Substitutions in a nanobody designed against ribosomal protein bS6

The target is small ribosomal subunit protein bS6 from Candidatus Gottesmanbacteria: MDNLYEMMLIERPGVSESEEKKLLVRLEKLLEGNGKIVKTENLGKKALSYRIKKETEGKYWLLNLEIKPASVSEFSAKIKMEEDILRFLILRKKIKAASVKVEKKNTKEKENKKVSTKGRSQRSK

The starting nanobody (VHH) is: QVQLVESGGGLVQPGGSLRLSCAASGFTLEYYTMWWVRQAPGKGPEWLSHMLPFTGTAKYTDSVKGRFTISRDNAKNTLYLQMNSLKPDDTAVYYCVAQVNPSGEGDYWGQGTQVTVSS

Predicted structure:
Amino acid sequence: MDNLYEMMLIERPGVSESEEKKLLVRLEKLLEGNGKIVKTENLGKKALSYRIKKETEGKYWLLNLEIKPASVSEFSAKIKMEEDILRFLILRKKIKAASVKVEKKNTKEKENKKVSTKGRSQRSK
Amino acid sequence: QVQLVESGGGLVQPGGSLRLSCAASGFTLEYYTMWWVRQAPGKGPEWLSHMLPFTGTAKYTDSVKGRFTISRDNAKNTLYLQMNSLKPDDTAVYYCVAQVNPSGEGDYWGQGTQVTVSS
Repeated sequence: MDNLYEMMLIERPGVSESEEKKLLVRLEKLLEGNGKIVKTENLGKKALSYRIKKETEGKYWLLNLEIKPASVSEFSAKIKMEEDILRFLILRKKIKAASVKVEKKNTKEKENKKVSTKGRSQRSK
Repeated sequence: QVQLVESGGGLVQPGGSLRLSCAASGFTLEYYTMWWVRQAPGKGPEWLSHMLPFTGTAKYTDSVKGRFTISRDNAKNTLYLQMNSLKPDDTAVYYCVAQVNPSGEGDYWGQGTQVTVSS
């Protein structure tokens, strides 16, 4: 069973767009068979509170991930080998008590009713 | 504002082909796991195919594998579904979905496009 994770990733600021794409492709390939990247957000370049690998700033990324729990430490170990990643942090996302939404027959969640009622019963991995 | 707009549906003969398009706006399609989902009358939703963000790796459910091909054009921010060898059982409303959360909460859905396969 895959768990939900959030990863903050701090990339070296001077990485070219081409090399950045290759880095993101490599990270995604590390998850093949054991998880996937669900969503990615580019938060932009920010100053670091202290120097990391001689850099004073970094590019910040936020990723939503699905990962089998047994695979998280291998993923982390592989990320640590990436020269262009200054720092990263992977945290398990807390699951809200969404089970109480079973009684939601009203239209308060009209946008979500299509999403919720559609489910993911036959998603391929 | 986030929006997904499907097009390309219609009436087609068994054995025919259609190409569905899903134009995305308000977000970068390549940064999301994207899905095609269909819902036939009286049936639950069937999640047919997805494409991973950066690698673009595609996966398919058995019912469409070999007949349908998911693809994308990142420059046009558009997802596609090429449907070949269509069967009456493929008749459904087809939706494009951008996955935001593995639970399904907050995912972005298009309005759907009708595909009807009938002689």

Residues are numbered sequentially along each chain, without an antibody numbering scheme. The site spans a target helix carrying Lys21, Leu24, Val25, Glu28 and Lys29, the neighbouring strand from Lys36 to Thr40, and further strand residues including Leu4, Trp61, Asn64 and Glu66. The binder's CDR1 lies along the first strand, CDR2 meets the helix, and CDR3 reaches across the sheet. All structures and binding effects here are model predictions, so experiments might show something different. Each design is compared with the parent sequence, meaning the best one so far.

The first substitution is Pro102→Gly in CDR3, where the proline rests against the target's Leu4, Val38 and Glu66. This design strongly outperforms the start in silico and becomes the parent sequence. Glycine only grazes those residues, but the binder repositions and its Tyr31 gains a backbone hydrogen bond to target Thr40. Proline restricts the backbone, so freeing the loop may be worth more than the ring's contacts.

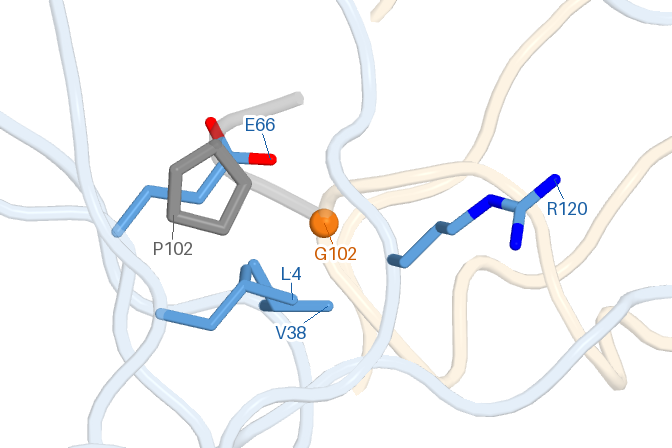
Pro102→Gly near target Leu4, Val38 and Glu66, with the old side chain in gray, the new residue in orange and target residues in blue. Throughout, dashed lines are the polar contacts of just the one model drawn; only those that persist from model to model count as bonds in the text.

Phe54→Ile changes a CDR2 residue that nestles among target Lys21, Leu24, Val25, Ile37 and Thr40 while its backbone bonds to Glu28. The design ranks far lower, and no reliable binding arrangement emerges. Isoleucine is hydrophobic too, but probably too short and branched to fill this space between helix and strand.

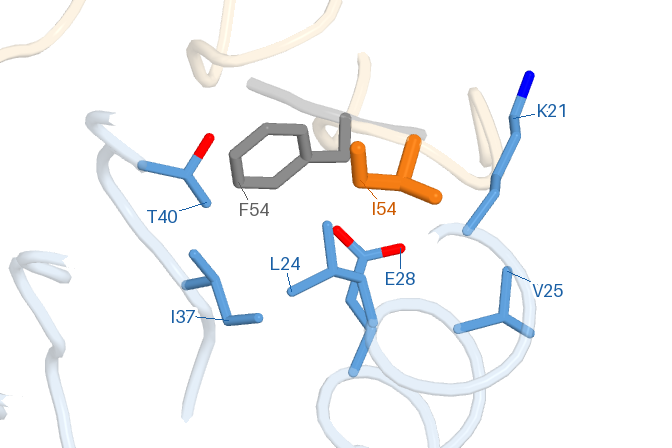
Phe54→Ile with target Lys21, Leu24, Val25, Glu28, Ile37 and Thr40.

Phe54→Trp puts a larger ring into that same patch. It is predicted to be neutral, so phenylalanine stays. Tryptophan keeps Leu24, Val25, Thr40 and the Glu28 bond, and adds a hydrogen bond to Thr40, but gives up Lys21 and Ile37. Elsewhere, binder Pro53 picks up Glu28 and binder Asn101 loses a hydrogen bond to target Lys93. Gains and losses seem to cancel.

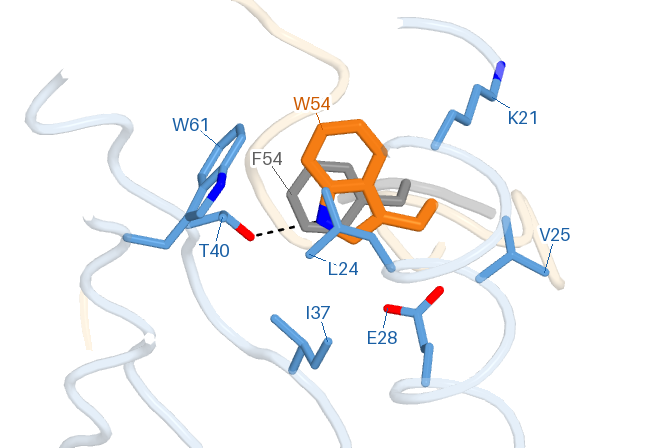
Phe54→Trp with target Leu24, Val25, Glu28, Thr40 and Trp61.

Nearby in CDR2, Leu52→Ser replaces a side chain lying against target Glu28 and Lys36. The result is a much poorer predicted binder, with no dependable placement on the target. Glutamate and lysine have nonpolar stems, which leucine can cover and a small polar serine likely cannot.

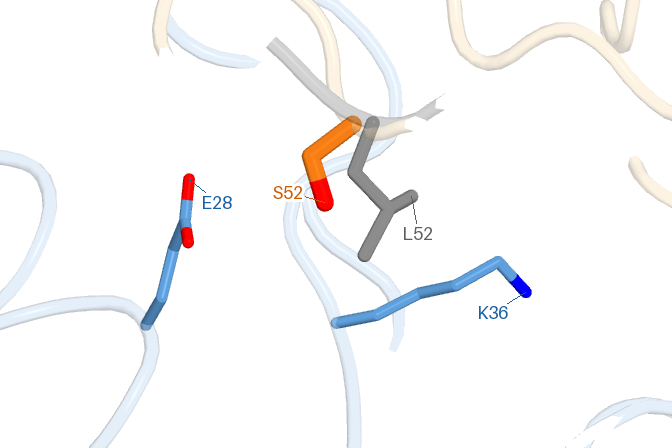
Leu52→Ser with target Glu28 and Lys36.

In CDR1, Tyr32→Phe removes the hydroxyl from a ring that leans on target Lys39. The design ranks level with the parent sequence and is not kept. Phenylalanine holds the same contact despite a shift in the binder's position, suggesting that the hydroxyl is dispensable.

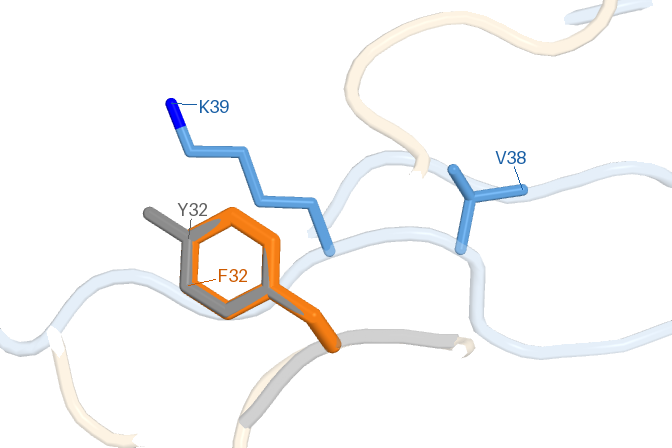
Tyr32→Phe with target Val38 and Lys39, the old binder overlaid on the new pose.

Gly104→Arg adds a long, positive side chain at a CDR3 position with no lasting target contact. In silico it makes essentially no difference, and glycine remains. The arginine finds no consistent partner either, which plausibly explains the tolerance.

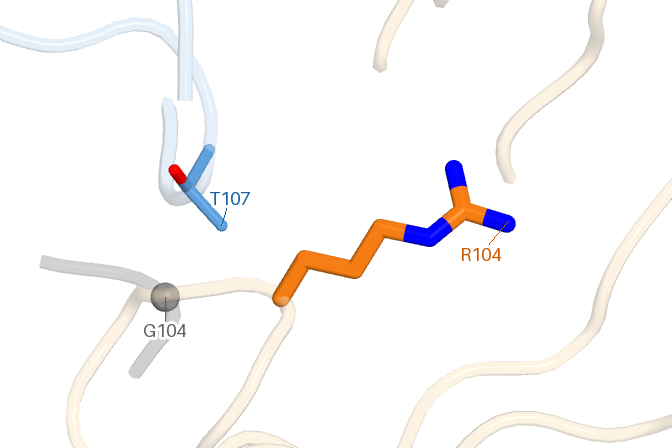
Gly104→Arg with target Thr107, the old binder overlaid on the new pose.

Tyr32→Glu exchanges the ring lying on target Lys39 for an acid. This is predicted to be strongly deleterious, and the complex can no longer be modelled with confidence. Although glutamate could in principle pair with lysine, this result and the phenylalanine one suggest that the position needs a broad surface against the lysine's carbon chain.

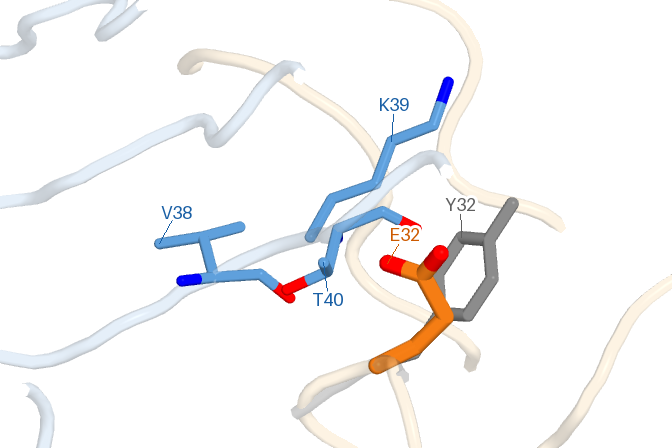
Tyr32→Glu with target Val38, Lys39 and Thr40, the variant overlaid on the parent's pose.

Glu105→Asp shortens a CDR3 residue that touches target Ala97 in the parent sequence. The ranking hardly moves, and the substitution is left behind. Aspartate has no persistent target contact, so the Ala97 interaction appears to contribute little.

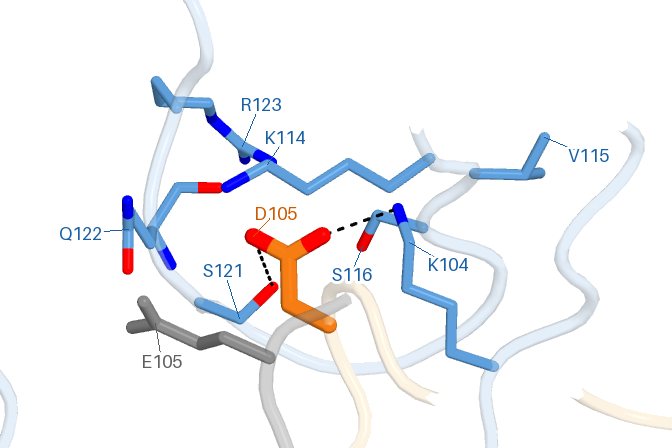
Glu105→Asp with target Lys104, Lys114 and Arg123, the old binder overlaid on the new pose.

Phe54→Tyr adds a hydroxyl to the ring seated between the target's helix and Ile37. The design underperforms badly in silico. Tyrosine makes the same contacts as tryptophan did, including the Thr40 hydrogen bond, so these alone do not explain the result. Here, however, the shifted binder also loses the packing of its Tyr31 against target Thr40 and Trp61. Accommodating a hydroxyl at the ring's tip may come at the expense of CDR1.

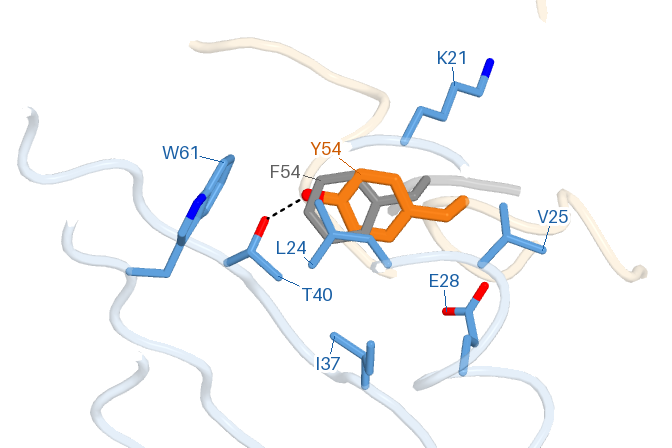
Phe54→Tyr with target Leu24, Val25, Glu28, Thr40 and Trp61.

Asn101→Asp charges the CDR3 residue that hydrogen bonds to target Lys93. The predicted effect is neutral, and asparagine is retained. Aspartate forms a salt bridge with Lys93, but two hydrogen bonds disappear, from binder Tyr31 to Thr40 and from binder Gln99 to Glu66. These losses may offset the new charge pair.

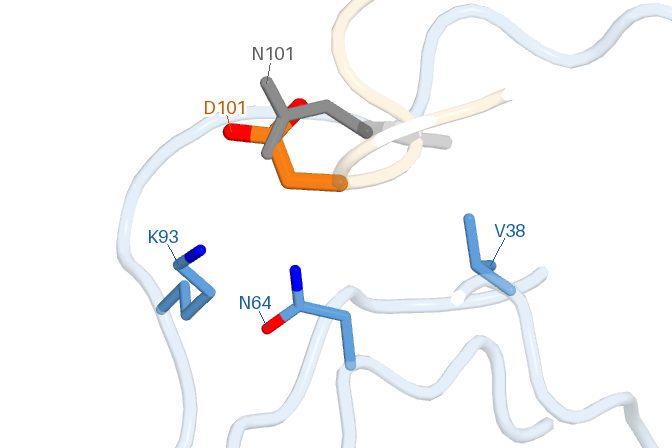
Asn101→Asp with target Val38, Asn64 and Lys93, the old binder overlaid on the new pose.

Asn101→Ile makes that same partner of Lys93 hydrophobic. It ranks far below the parent sequence, leaving the binding geometry uncertain. Isoleucine's side chain cannot accept a hydrogen bond as asparagine and aspartate can, and its branching may also crowd the loop.

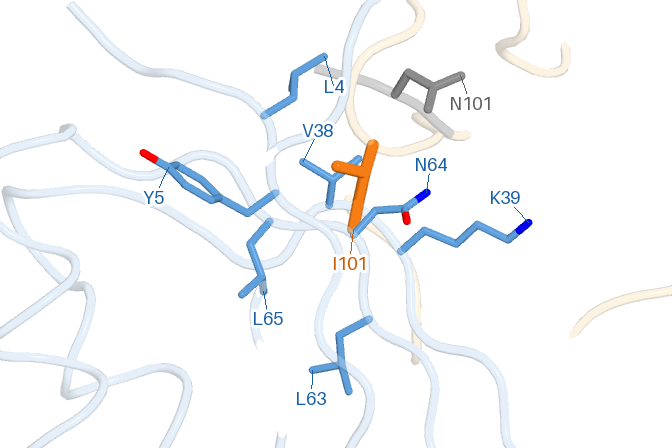
Asn101→Ile with target Leu4, Val38 and Asn64, the variant overlaid on the parent's pose.

Tyr31→Arg alters a CDR1 residue whose backbone bonds to target Thr40 and whose ring sits against Thr40 and Trp61. This is a poorer predicted binder. The backbone bonds survive and binder Phe54 gains contact with Glu28, but the ring's packing is gone. That loss is the likely cost, and it echoes what happens with tyrosine at position 54.

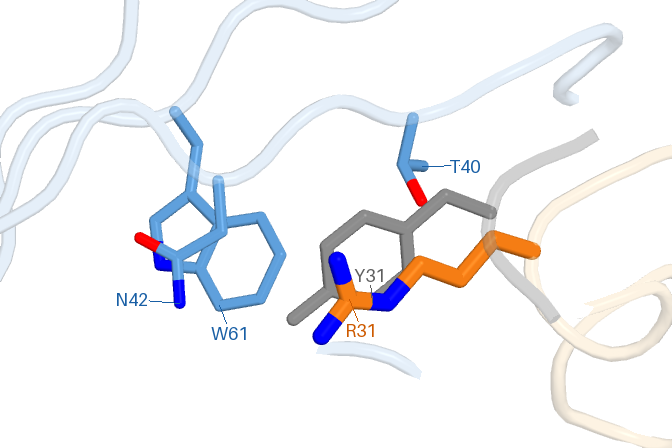
Tyr31→Arg with target Thr40, Asn42 and Trp61.

Leu52→Tyr places an aromatic ring where leucine meets target Glu28 and Lys36. The design falls far down the ranking and yields no trustworthy docked structure. Given the serine result, the position seems to need a particular size, and tyrosine may simply be too large.

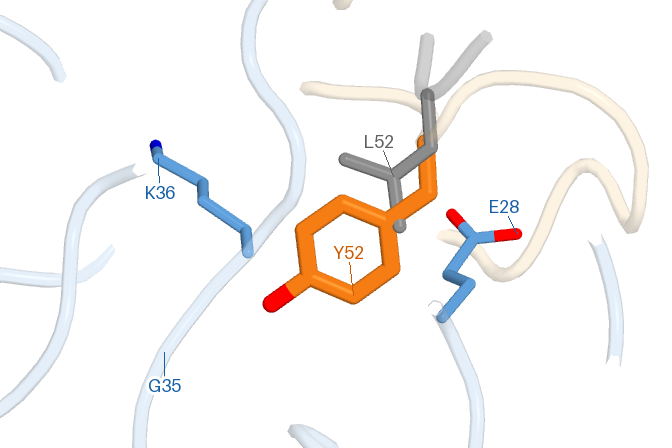
Leu52→Tyr with target Glu28, Gly35 and Lys36.

Leu52→Arg brings a positive charge to the same contact with Glu28 and Lys36. It too is predicted to be highly deleterious, with no well-defined complex. Any attraction to Glu28 may be outweighed by arginine's length and by repulsion from Lys36. All three replacements are consistent with a preference for a medium-sized nonpolar side chain.

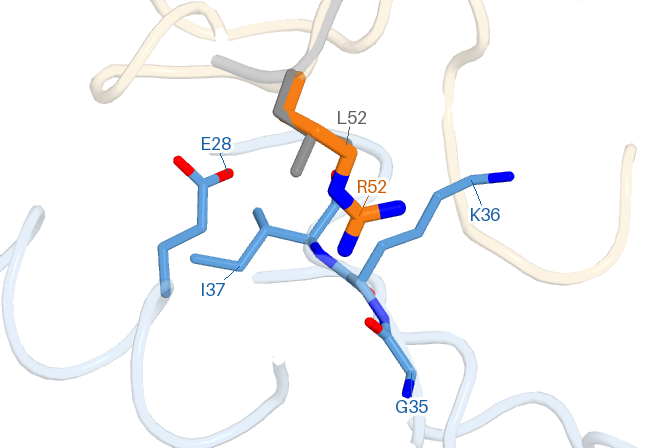
Leu52→Arg with target Glu28, Lys36 and Ile37, the variant overlaid on the parent's pose.

Ser103→Lys changes a CDR3 residue that just brushes target Leu4 and Ile95. The design outperforms the parent sequence in silico and takes its place, carrying Gly102 along. The lysine itself has no stable target contact, but the binder shifts and its Asn101 gains a hydrogen bond to target Asn64. The benefit may therefore be indirect, coming from how the loop sits.

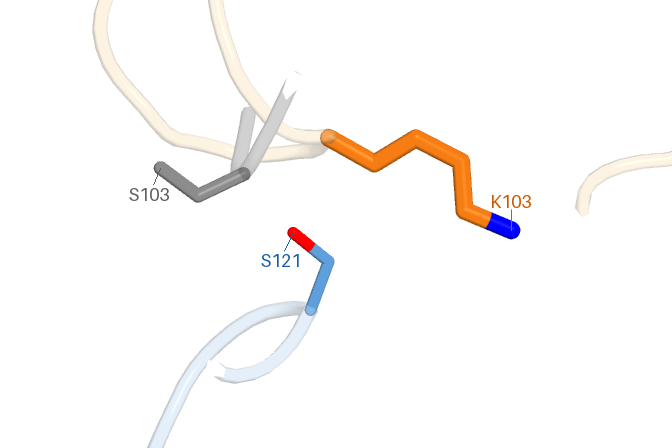
Ser103→Lys with target Ser121, the old binder overlaid on the new pose.

Gly102→Pro restores the original residue, now next to Lys103, where glycine only skims target Leu4 and Glu66. It ranks much lower, so glycine stays. Proline again presses against Leu4, Val38 and Glu66, while binder Asn101 loses its bonds to both Asn64 and Lys93. This supports the idea that proline holds its neighbour away from useful partners.

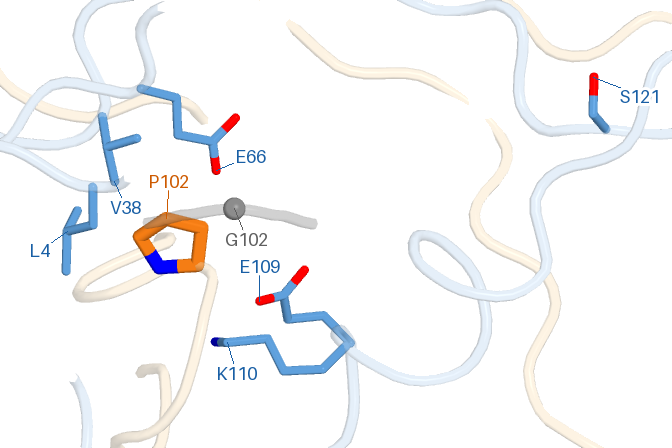
Gly102→Pro with target Leu4, Val38 and Glu66.

Asn101→Arg replaces the amide that now bonds to both target Asn64 and Lys93. The design underperforms by a wide margin in silico, and its position on the target is unresolved. Arginine is probably too long here and would bring a positive charge toward Lys93. Of the residues tried, only the short hydrogen bond acceptors are tolerated.

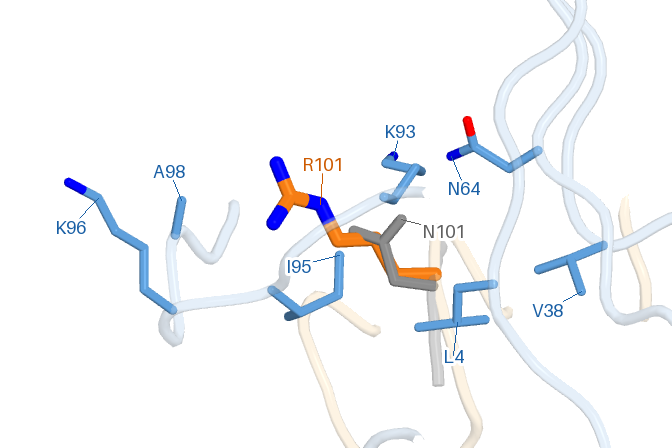
Asn101→Arg with target Val38, Asn64 and Lys93, the variant overlaid on the parent's pose.

The best design overall is Pro102→Gly + Ser103→Lys, which ranks far higher than the start and has a confidently predicted interface: QVQLVESGGGLVQPGGSLRLSCAASGFTLEYYTMWWVRQAPGKGPEWLSHMLPFTGTAKYTDSVKGRFTISRDNAKNTLYLQMNSLKPDDTAVYYCVAQVNGKGEGDYWGQGTQVTVSS

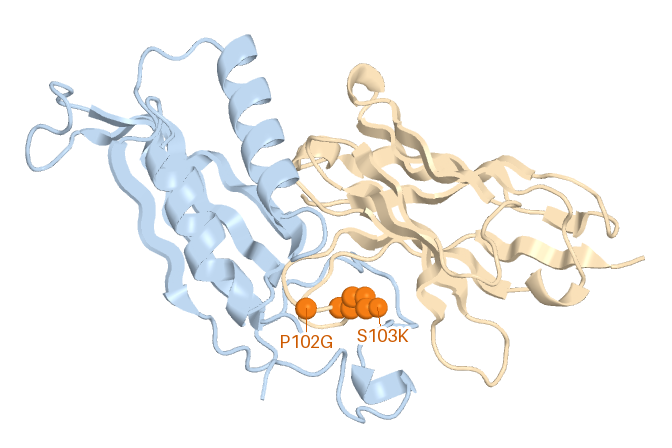
The whole final complex, with the target in pale blue, the binder in pale orange and the residues that differ from the start as orange spheres.

For this target, the predictions favor a binder that pairs with the exposed strand and covers the surfaces beside it. Binder Tyr31 and Thr33 make backbone bonds to target Thr40 and Val38, with aromatic rings preferred at 31, against Trp61, and at 32, against Lys39. In CDR2, position 54 suits phenylalanine or tryptophan in the patch around target Leu24 and Val25, and position 52 suits leucine against Glu28 and Lys36. Binder Glu30, Pro53, Thr55, Gln99 and Val100 also make contacts, but like Thr33 they are untested.

In CDR3, the predictions favor a short polar acceptor at 101 facing target Lys93 and Asn64, glycine at 102, and lysine over serine at 103, while 104 and 105 tolerate the substitutions tried. They argue against proline at 102, isoleucine or tyrosine at 54, isoleucine or arginine at 101, and a much smaller or larger residue at 52. They also discourage trading the packing residues at 31, 32 and 52 for charged ones, even where an opposite charge sits nearby on the target.